The target is a bacterial methylated-DNA--protein-cysteine methyltransferase.

Target sequence: MKNIKGISFLYNKEIGYLEIIEEKDGISEISFLGNIDIETRKNLYNIFNESPLTKKCSQQLEEYFNGKKKEFNIKLDIKGTEFQKQCWKTLTKVPYGETISYSDEAKMIGNDKAVRAVGSANGKNCIPIIIPCHRIISKDGKLGGYSGGEGGNKGIEIKKYLLELEKKFK

Starting nanobody, numbered sequentially rather than by an antibody scheme: EVQLVESGGGLVQTGGSLRLSCTASGSPISDMVAGWYRQVPGTQYELVAGILDEGATQYEDSVKGRFTISRDNAKNTLYLQMNSLKPEDTGMYYCAGIAGPGEPVSWGQGTQVTVSS

Folding the sequences together gives this model.
Amino acid sequence: MKNIKGISFLYNKEIGYLEIIEEKDGISEISFLGNIDIETRKNLYNIFNESPLTKKCSQQLEEYFNGKKKEFNIKLDIKGTEFQKQCWKTLTKVPYGETISYSDEAKMIGNDKAVRAVGSANGKNCIPIIIPCHRIISKDGKLGGYSGGEGGNKGIEIKKYLLELEKKFK
Amino acid sequence: EVQLVESGGGLVQTGGSLRLSCTASGSPISDMVAGWYRQVPGTQYELVAGILDEGATQYEDSVKGRFTISRDNAKNTLYLQMNSLKPEDTGMYYCAGIAGPGEPVSWGQGTQVTVSS
Repeated sequence: MKNIKGISFLYNKEIGYLEIIEEKDGISEISFLGNIDIETRKNLYNIFNESPLTKKCSQQLEEYFNGKKKEFNIKLDIKGTEFQKQCWKTLTKVPYGETISYSDEAKMIGNDKAVRAVGSANGKNCIPIIIPCHRIISKDGKLGGYSGGEGGNKGIEIKKYLLELEKKFK
Repeated sequence: EVQLVESGGGLVQTGGSLRLSCTASGSPISDMVAGWYRQVPGTQYELVAGILDEGATQYEDSVKGRFTISRDNAKNTLYLQMNSLKPEDTGMYYCAGIAGPGEPVSWGQGTQVTVSS
């Protein structure tokens, strides 16, 4: 919990609470908490620690969920290996309402044999939605995994919701 | 999986002292944001004292100066030293903590504190 400059919480009726964290250089984490006792969590985190940036991020995410925002304008603090950052940067090039395969992403980073490594990197994405790992699916159209929150199976339901939302408002 | 186990509750007279303990497993207490909650019968849970992973503390106004939260990282244990106890401090005391960003809140089973007049 070192170096946290701000924490905001956003509620979505389909996926529950999101936790939005700012660190040194920008938004560093979005976590899917589900339908939890948010008051206990706020009390433990000393709830007055919202920041201007986490509030701005929360507002953009709310607009996204309402279909009113298709691109984000928010400073990010992205931490990872060189390979992970390359994978995540490539994800941001996938347009709203579109999907590509894991092998397509591997090709876009210049290493078409790194499909499993790309999948692993996407699973470690700490800033889901804004870094749109939900837009990567298997070649056969299956969703694959989504580990941007609690539990693997709940993650798949979140991925499905995000894809359906983007399809609806494209 | 984080587990929290409280101990140290009991019956004490007004003005007395009690030390509650909460032993953690599955995650280091030094990495947690943790605290003590209490529930007086017929009321909602309230945060009594909290400690952040960097060591900053917070207290409910009615316990400031009387209660002290602390931790012993070598024993993986959180403490609540309760001095100058009053009948209004009677309740079930729970340890709760968050092991990191995105992790759920973990709760202990609770320990009863009864302050007799």

All structures and effects described here come from computational prediction, not from measurement.

The first round changes P to K at position 28, A to S at position 34 and T to Y at position 57. Only A34, in CDR1, reaches the target, grazing L44. The combination is predicted to strengthen binding greatly and becomes the reference. K28 makes no lasting contact, S34 still grazes L44, and Y57 brushes the target's I47. The binder's L52 and Q58 gain contacts with M1 and I47 respectively, while V33 and V105 lose L44. The benefit may come from this reseating toward CDR2, but no single change can be credited.

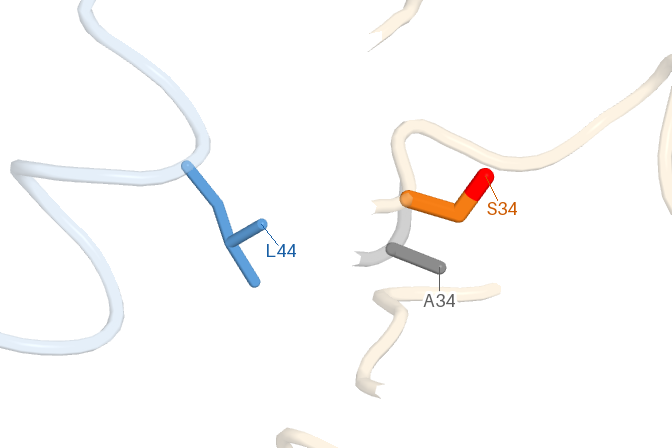
A to S at position 34 beside the target's L44, with the old side chain gray, the new one orange and target residues blue. In every panel, a dashed line is a polar contact in that particular model; a bond that most other predictions lack is treated as absent in the text.

Round two changes A to L at position 96, G to E at position 100 and G to R at position 102, all in CDR3. A96 grazes the target's L44, G100 lightly meets M1, R41 and Y45, and the backbone of G102 hydrogen-bonds to E19. Predicted binding is sharply reduced, and the binder has no reliable placement. Losing two glycines may deny the loop the shape it needs.

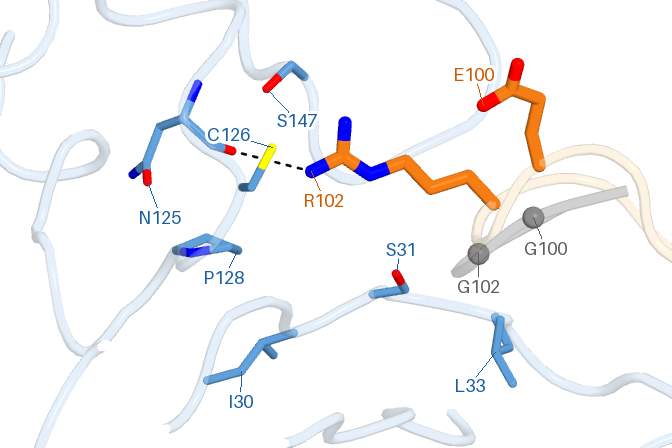
G to R at position 102 and G to E at position 100, with target residues including S31, L33 and N125.

Round three changes D to G at position 53 and Q to Y at position 58, in CDR2. D53 skims the target's K2, while Q58 hydrogen-bonds to the N43 backbone and lies against I47. The pair is predicted to weaken binding severely. G53 makes no lasting contact, Y58 rests on N46 without the hydrogen bond, and the binder's L52 loses M1 and F48. The ring seems a poor substitute for an amide that can bond to exposed backbone.

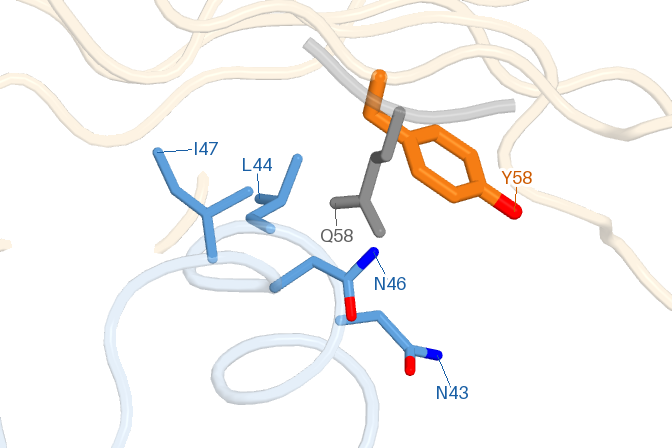
Q to Y at position 58, with the target's N43, L44, N46 and I47.

Round four changes I to V at position 98 and P to Y at position 104. I98 sits against the target's M1, R41, L44 and Y45, whereas P104 only brushes R41. Predicted binding falls steeply, with no dependable model of the complex. Either trimming a hydrophobic contact or losing a proline that stiffens CDR3 could be responsible.

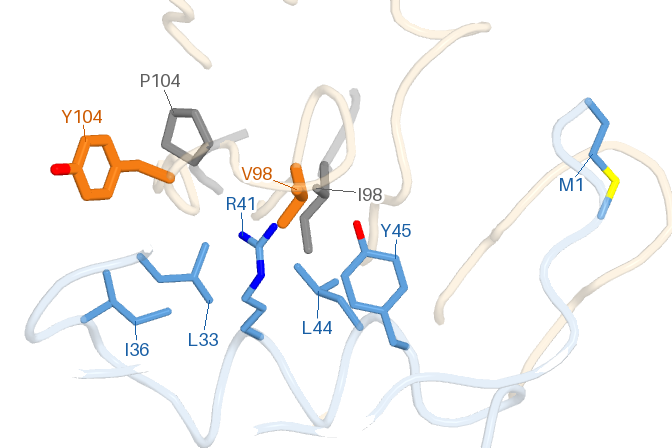
I to V at position 98 and P to Y at position 104, with target residues including R41, L44 and Y45.

Round five changes M to V at position 32, A to E at position 96 and G to Q at position 100. The old residues touch the target lightly: M32 at M1, A96 at L44, and G100 at M1, R41 and Y45. The set is predicted to impair binding badly, and the docking becomes uncertain. As in round two, positions 96 and 100 both grow, suggesting that at least one has little spare room.

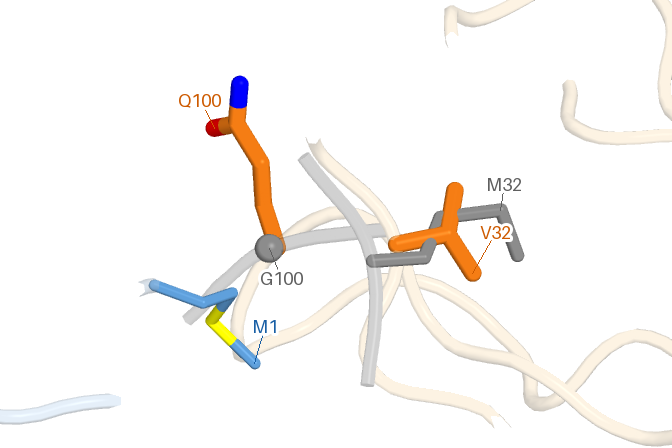
G to Q at position 100 and M to V at position 32 near the target's M1, overlaid on the reference pose.

Round six changes D to Q at position 53 and G to R at position 97. D53 has slight contact with the target's K2, and G97 with L44. Predicted binding is greatly reduced, and no trustworthy pose emerges. A long, charged arginine at the base of CDR3 may be hard to fit beside that leucine.

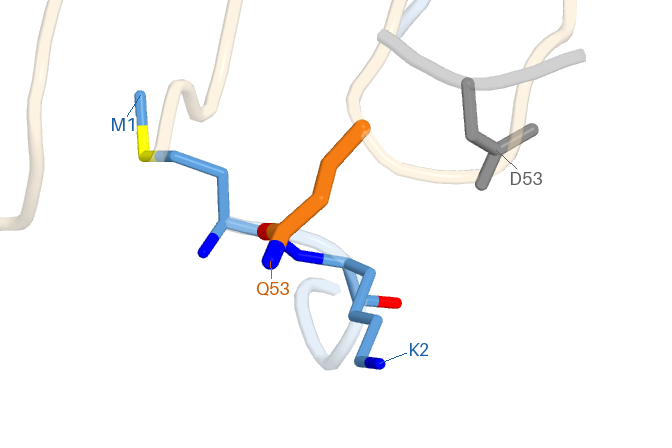
D to Q at position 53 near the target's M1 and K2, overlaid on the reference pose.

Round seven changes D to Y at position 31 and P to N at position 101. D31 grazes the target's M1, while P101 nestles against M1, I21 and E29. This is predicted to weaken binding substantially, leaving the binder's position unresolved. Asparagine offers neither the nonpolar ring nor the rigidity of proline, which may both matter here.

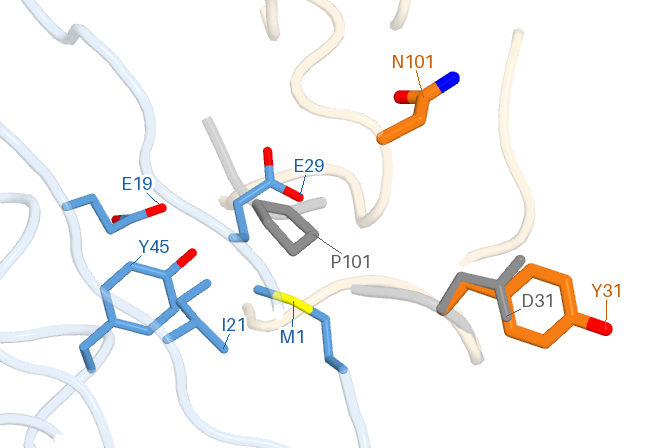
P to N at position 101 and D to Y at position 31, overlaid on the reference pose, with target residues including M1, I21 and E29.

Round eight changes D to E at position 53, which skims the target's K2, and V to R at position 105, which leans on T40 and R41. Predicted binding is much reduced, and the complex cannot be modelled with confidence. The first change keeps its charge, while the second puts a positive charge near R41, so repulsion is a plausible contributor.

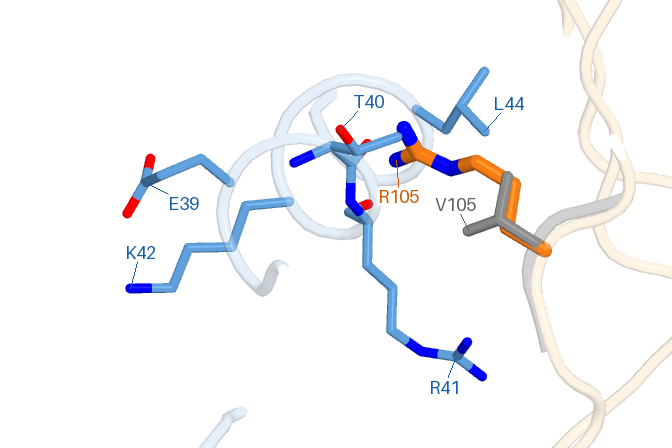
V to R at position 105, overlaid on the reference pose, with target residues including T40 and R41.

Round nine changes P to L at position 101 and V to Y at position 105. P101 contacts the target's M1, I21 and E29, and V105 contacts T40 and R41. The pair is predicted to impair binding heavily, with no settled arrangement. Both new residues offer nonpolar surface, so size and loop shape may matter more than hydrophobicity alone.

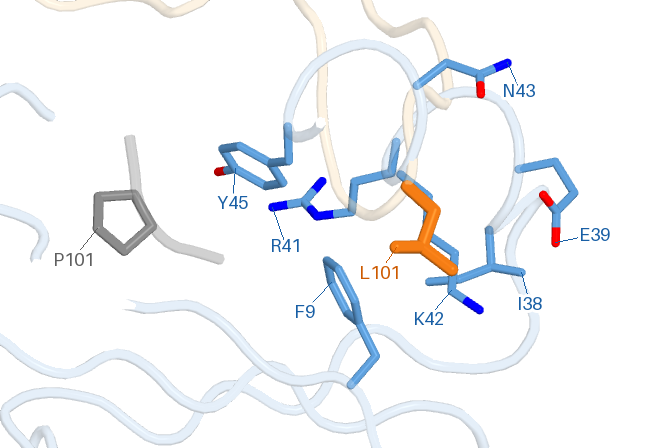
P to L at position 101, overlaid on the reference pose, with target residues including R41 and Y45.

Round ten changes D to W at position 53, A to V at position 96 and G to E at position 102. D53 and A96 brush the target's K2 and L44 respectively, and G102 makes its backbone bond to E19. Predicted binding drops markedly, and the pose is unreliable. All three add bulk, and the glutamate may also be repelled by E19.

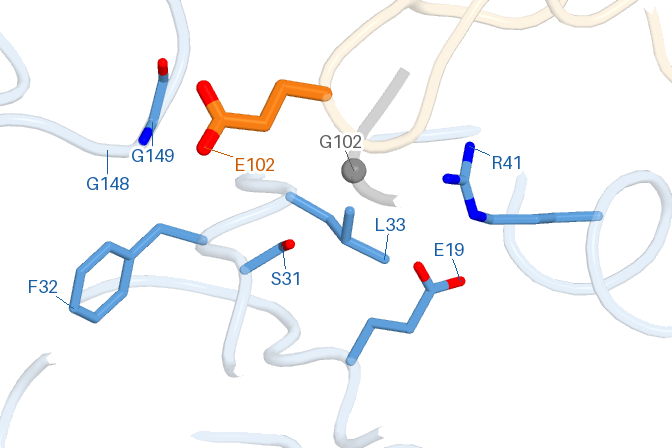
G to E at position 102, with target residues including E19, S31 and L33.

Round eleven changes V to L at position 33, I to V at position 51 and L to F at position 52. V33 touches the target's M1 and Y45, I51 grazes I47, and L52 lies against M1, I47 and F48. The trio is predicted to weaken binding considerably. L33 in the binder adds a contact with F48, V51 loses touch, and F52 shifts to L44, N46 and I47. The binder's Q58 loses its N43 bond and its I47 contact, so the larger residues probably disturb a close fit.

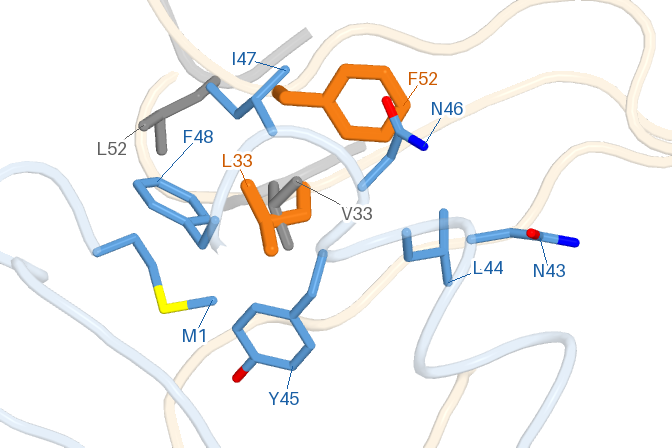
L to F at position 52 and V to L at position 33, with the target's M1 and N43 through F48.

Round twelve changes L to G at position 52, G to A at position 102 and P to E at position 104. L52 covers the target's M1, I47 and F48, G102 bonds to E19, and P104 skims R41. Predicted binding is far weaker, with no clear docking. Stripping a hydrophobic anchor while altering two loop-shaping residues offers several possible causes.

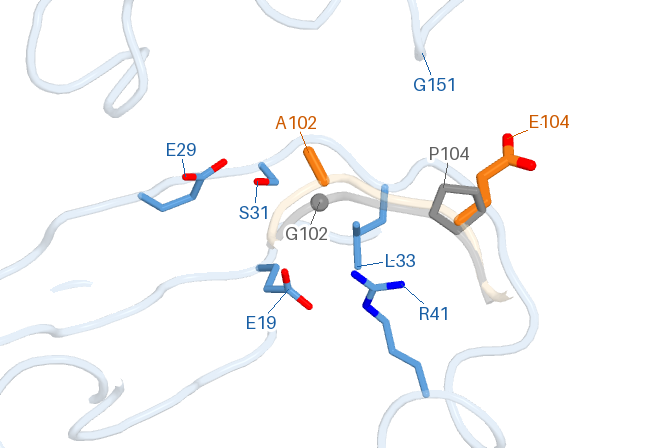
G to A at position 102 and P to E at position 104, overlaid on the reference pose, with target residues including E19 and R41.

Round thirteen changes G to N at position 50 and I to V at position 98. G50, in CDR2, just reaches the target's I47, and I98 contacts M1, R41, L44 and Y45. Predicted binding is improved, and this design becomes the reference. N50 hydrogen-bonds to the L44 backbone and to N46, and rests against I47. V98 keeps only Y45, and the binder also loses the contacts of V33 with M1 and Y37 with L44, along with the Q58 bond to N43. The new amide probably compensates by satisfying polar groups at the end of the target helix. Valine at 98 also appeared in round four, so its effect may depend on context, or the tyrosine at 104 was the difficulty there.

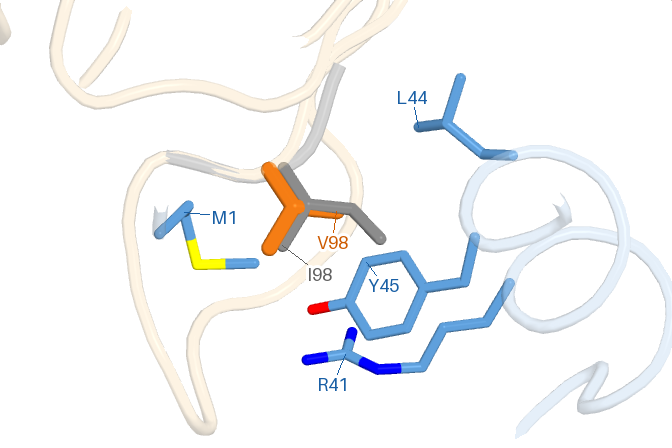
I to V at position 98, with the target's M1, R41, L44 and Y45.

Round fourteen changes V to Y at position 33, which touches the target's Y45 and F48, and G to R at position 102, whose backbone bonds to E19. The pair is predicted to impair binding strongly. Y33 adds M1 and L44, while R102 forms a salt bridge with E29 and bonds to the backbones of N125 and C126. However, the E19 bond disappears, the binder's N50 switches from the L44 backbone to that of N43, and framework residues Y37 and L47 lose T40 and N43 respectively. The new contacts apparently come at the cost of the overall seating.

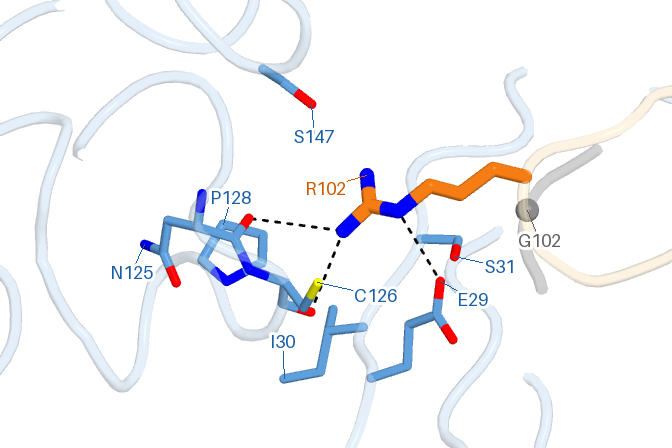
G to R at position 102, with target residues including E29, N125 and C126.

Round fifteen changes M to Y at position 32 and L to I at position 52. M32 grazes the target's M1, and L52 sits against M1, K2 and F48. Predicted binding is greatly reduced, and no convincing pose remains. Isoleucine branches closer to the backbone and may fit less well, though the tyrosine could equally be the cause.

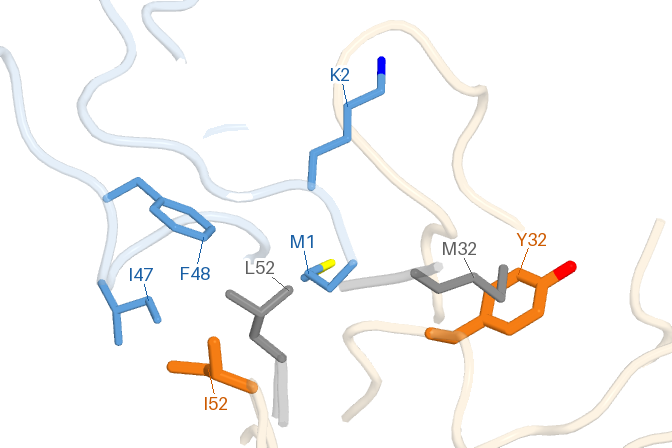
L to I at position 52 and M to Y at position 32, with the target's M1, K2, I47 and F48.

Round sixteen changes S to G at position 34, which brushes the target's L44, and G to P at position 102, the backbone partner of E19. This is predicted to weaken binding sharply. G34 still brushes L44, but P102 only skims the target's L33 and R41, and the binder's L52 and P101 both lose M1. Proline has no backbone NH to donate, which likely explains the missing E19 bond.

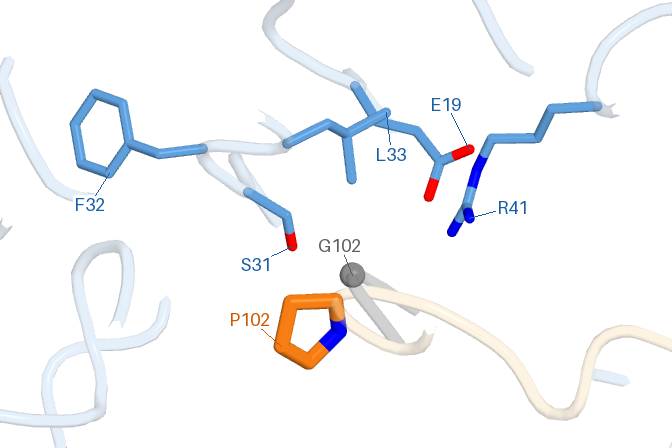
G to P at position 102, with target residues including E19, L33 and R41.

Round seventeen changes L to A at position 52, D to Y at position 53 and E to Q at position 103. L52 contacts the target's M1, K2 and F48, D53 skims K2, and the E103 backbone bonds to R41. Predicted binding is reduced. A52 retains only F48, Y53 spreads over K2, I4 and F48, and Q103 preserves the backbone bond. The binder's V33 loses F48 and P101 loses M1, so the tyrosine seems not to make up for the thinner packing around it.

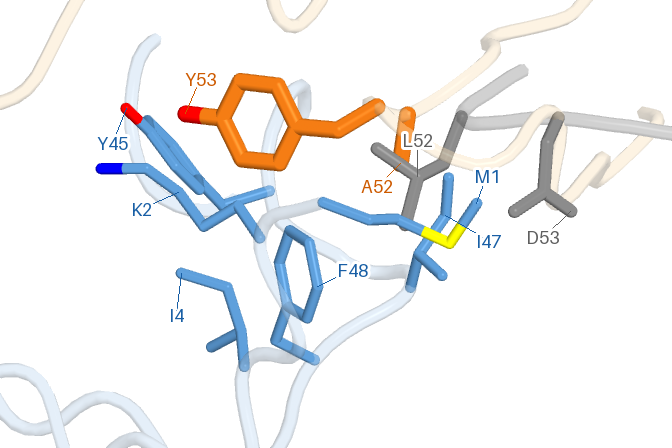
L to A at position 52 and D to Y at position 53, with target residues including M1, K2, I4 and F48.

Round eighteen changes G to R at position 35, V to A at position 98 and G to W at position 102. G35 grazes the target's L44, V98 rests on Y45, and G102 bonds to E19. The set is predicted to impair binding, and the binder adopts a different pose. R35 forms a salt bridge with E29, A98 has no lasting contact, and W102 lodges among target residues including F32, P128, H134 and I158. The bulky additions probably do not fit the original arrangement.

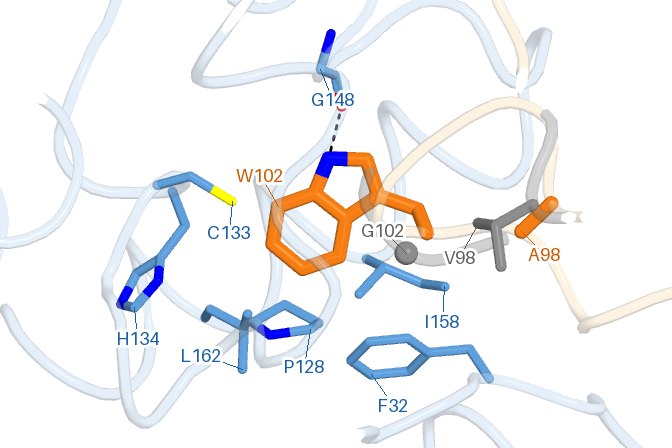
G to W at position 102 and V to A at position 98, with the old binder overlaid on the new pose and target residues including F32, P128 and H134.

The best design is the one from round thirteen, which carries K28, S34, N50, Y57 and V98. It has a confidently modelled interface and is predicted to bind far more strongly than the start.

Final sequence: EVQLVESGGGLVQTGGSLRLSCTASGSKISDMVSGWYRQVPGTQYELVANILDEGAYQYEDSVKGRFTISRDNAKNTLYLQMNSLKPEDTGMYYCAGVAGPGEPVSWGQGTQVTVSS

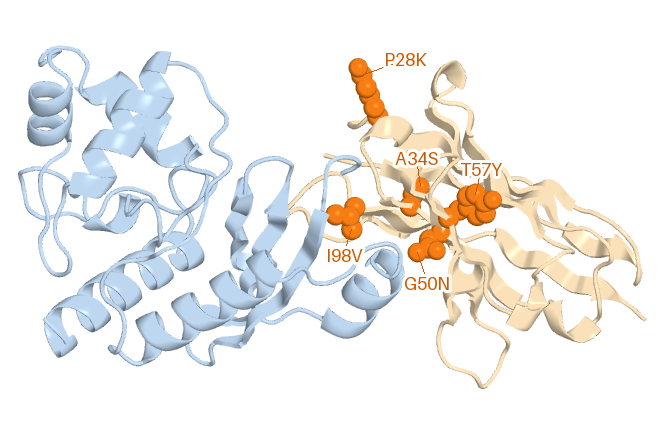
The final complex, with the target pale blue, the binder pale orange and side chains that differ from the start as orange spheres.

The predictions favor a binder that fits closely around the target's T40 to F48 stretch and its N-terminus. Polar groups at the helix end suit amides: the binder's N50 bonds to N46 and the L44 backbone, and Q58 to the N46 backbone. The nonpolar surface suits modest aliphatic residues, with V33 on Y45 and F48, V98 on Y45, and L52 on M1, K2 and F48. From the framework, Y37 and W107 meet T40, and L47 meets N43. In CDR3, the predictions favor proline at 101 against M1, I21 and E29, glycine at 102 for the backbone bond to E19, and a backbone at 103 placed to bond with R41.

They disfavor designs that enlarge binder positions 33, 96, 97, 100, 102 or 105, or replace L52, D53, Q58, P101 or P104, even when a new salt bridge or extra packing appears. Because every round combines changes, these preferences are inferred from groups and remain tentative for any one position.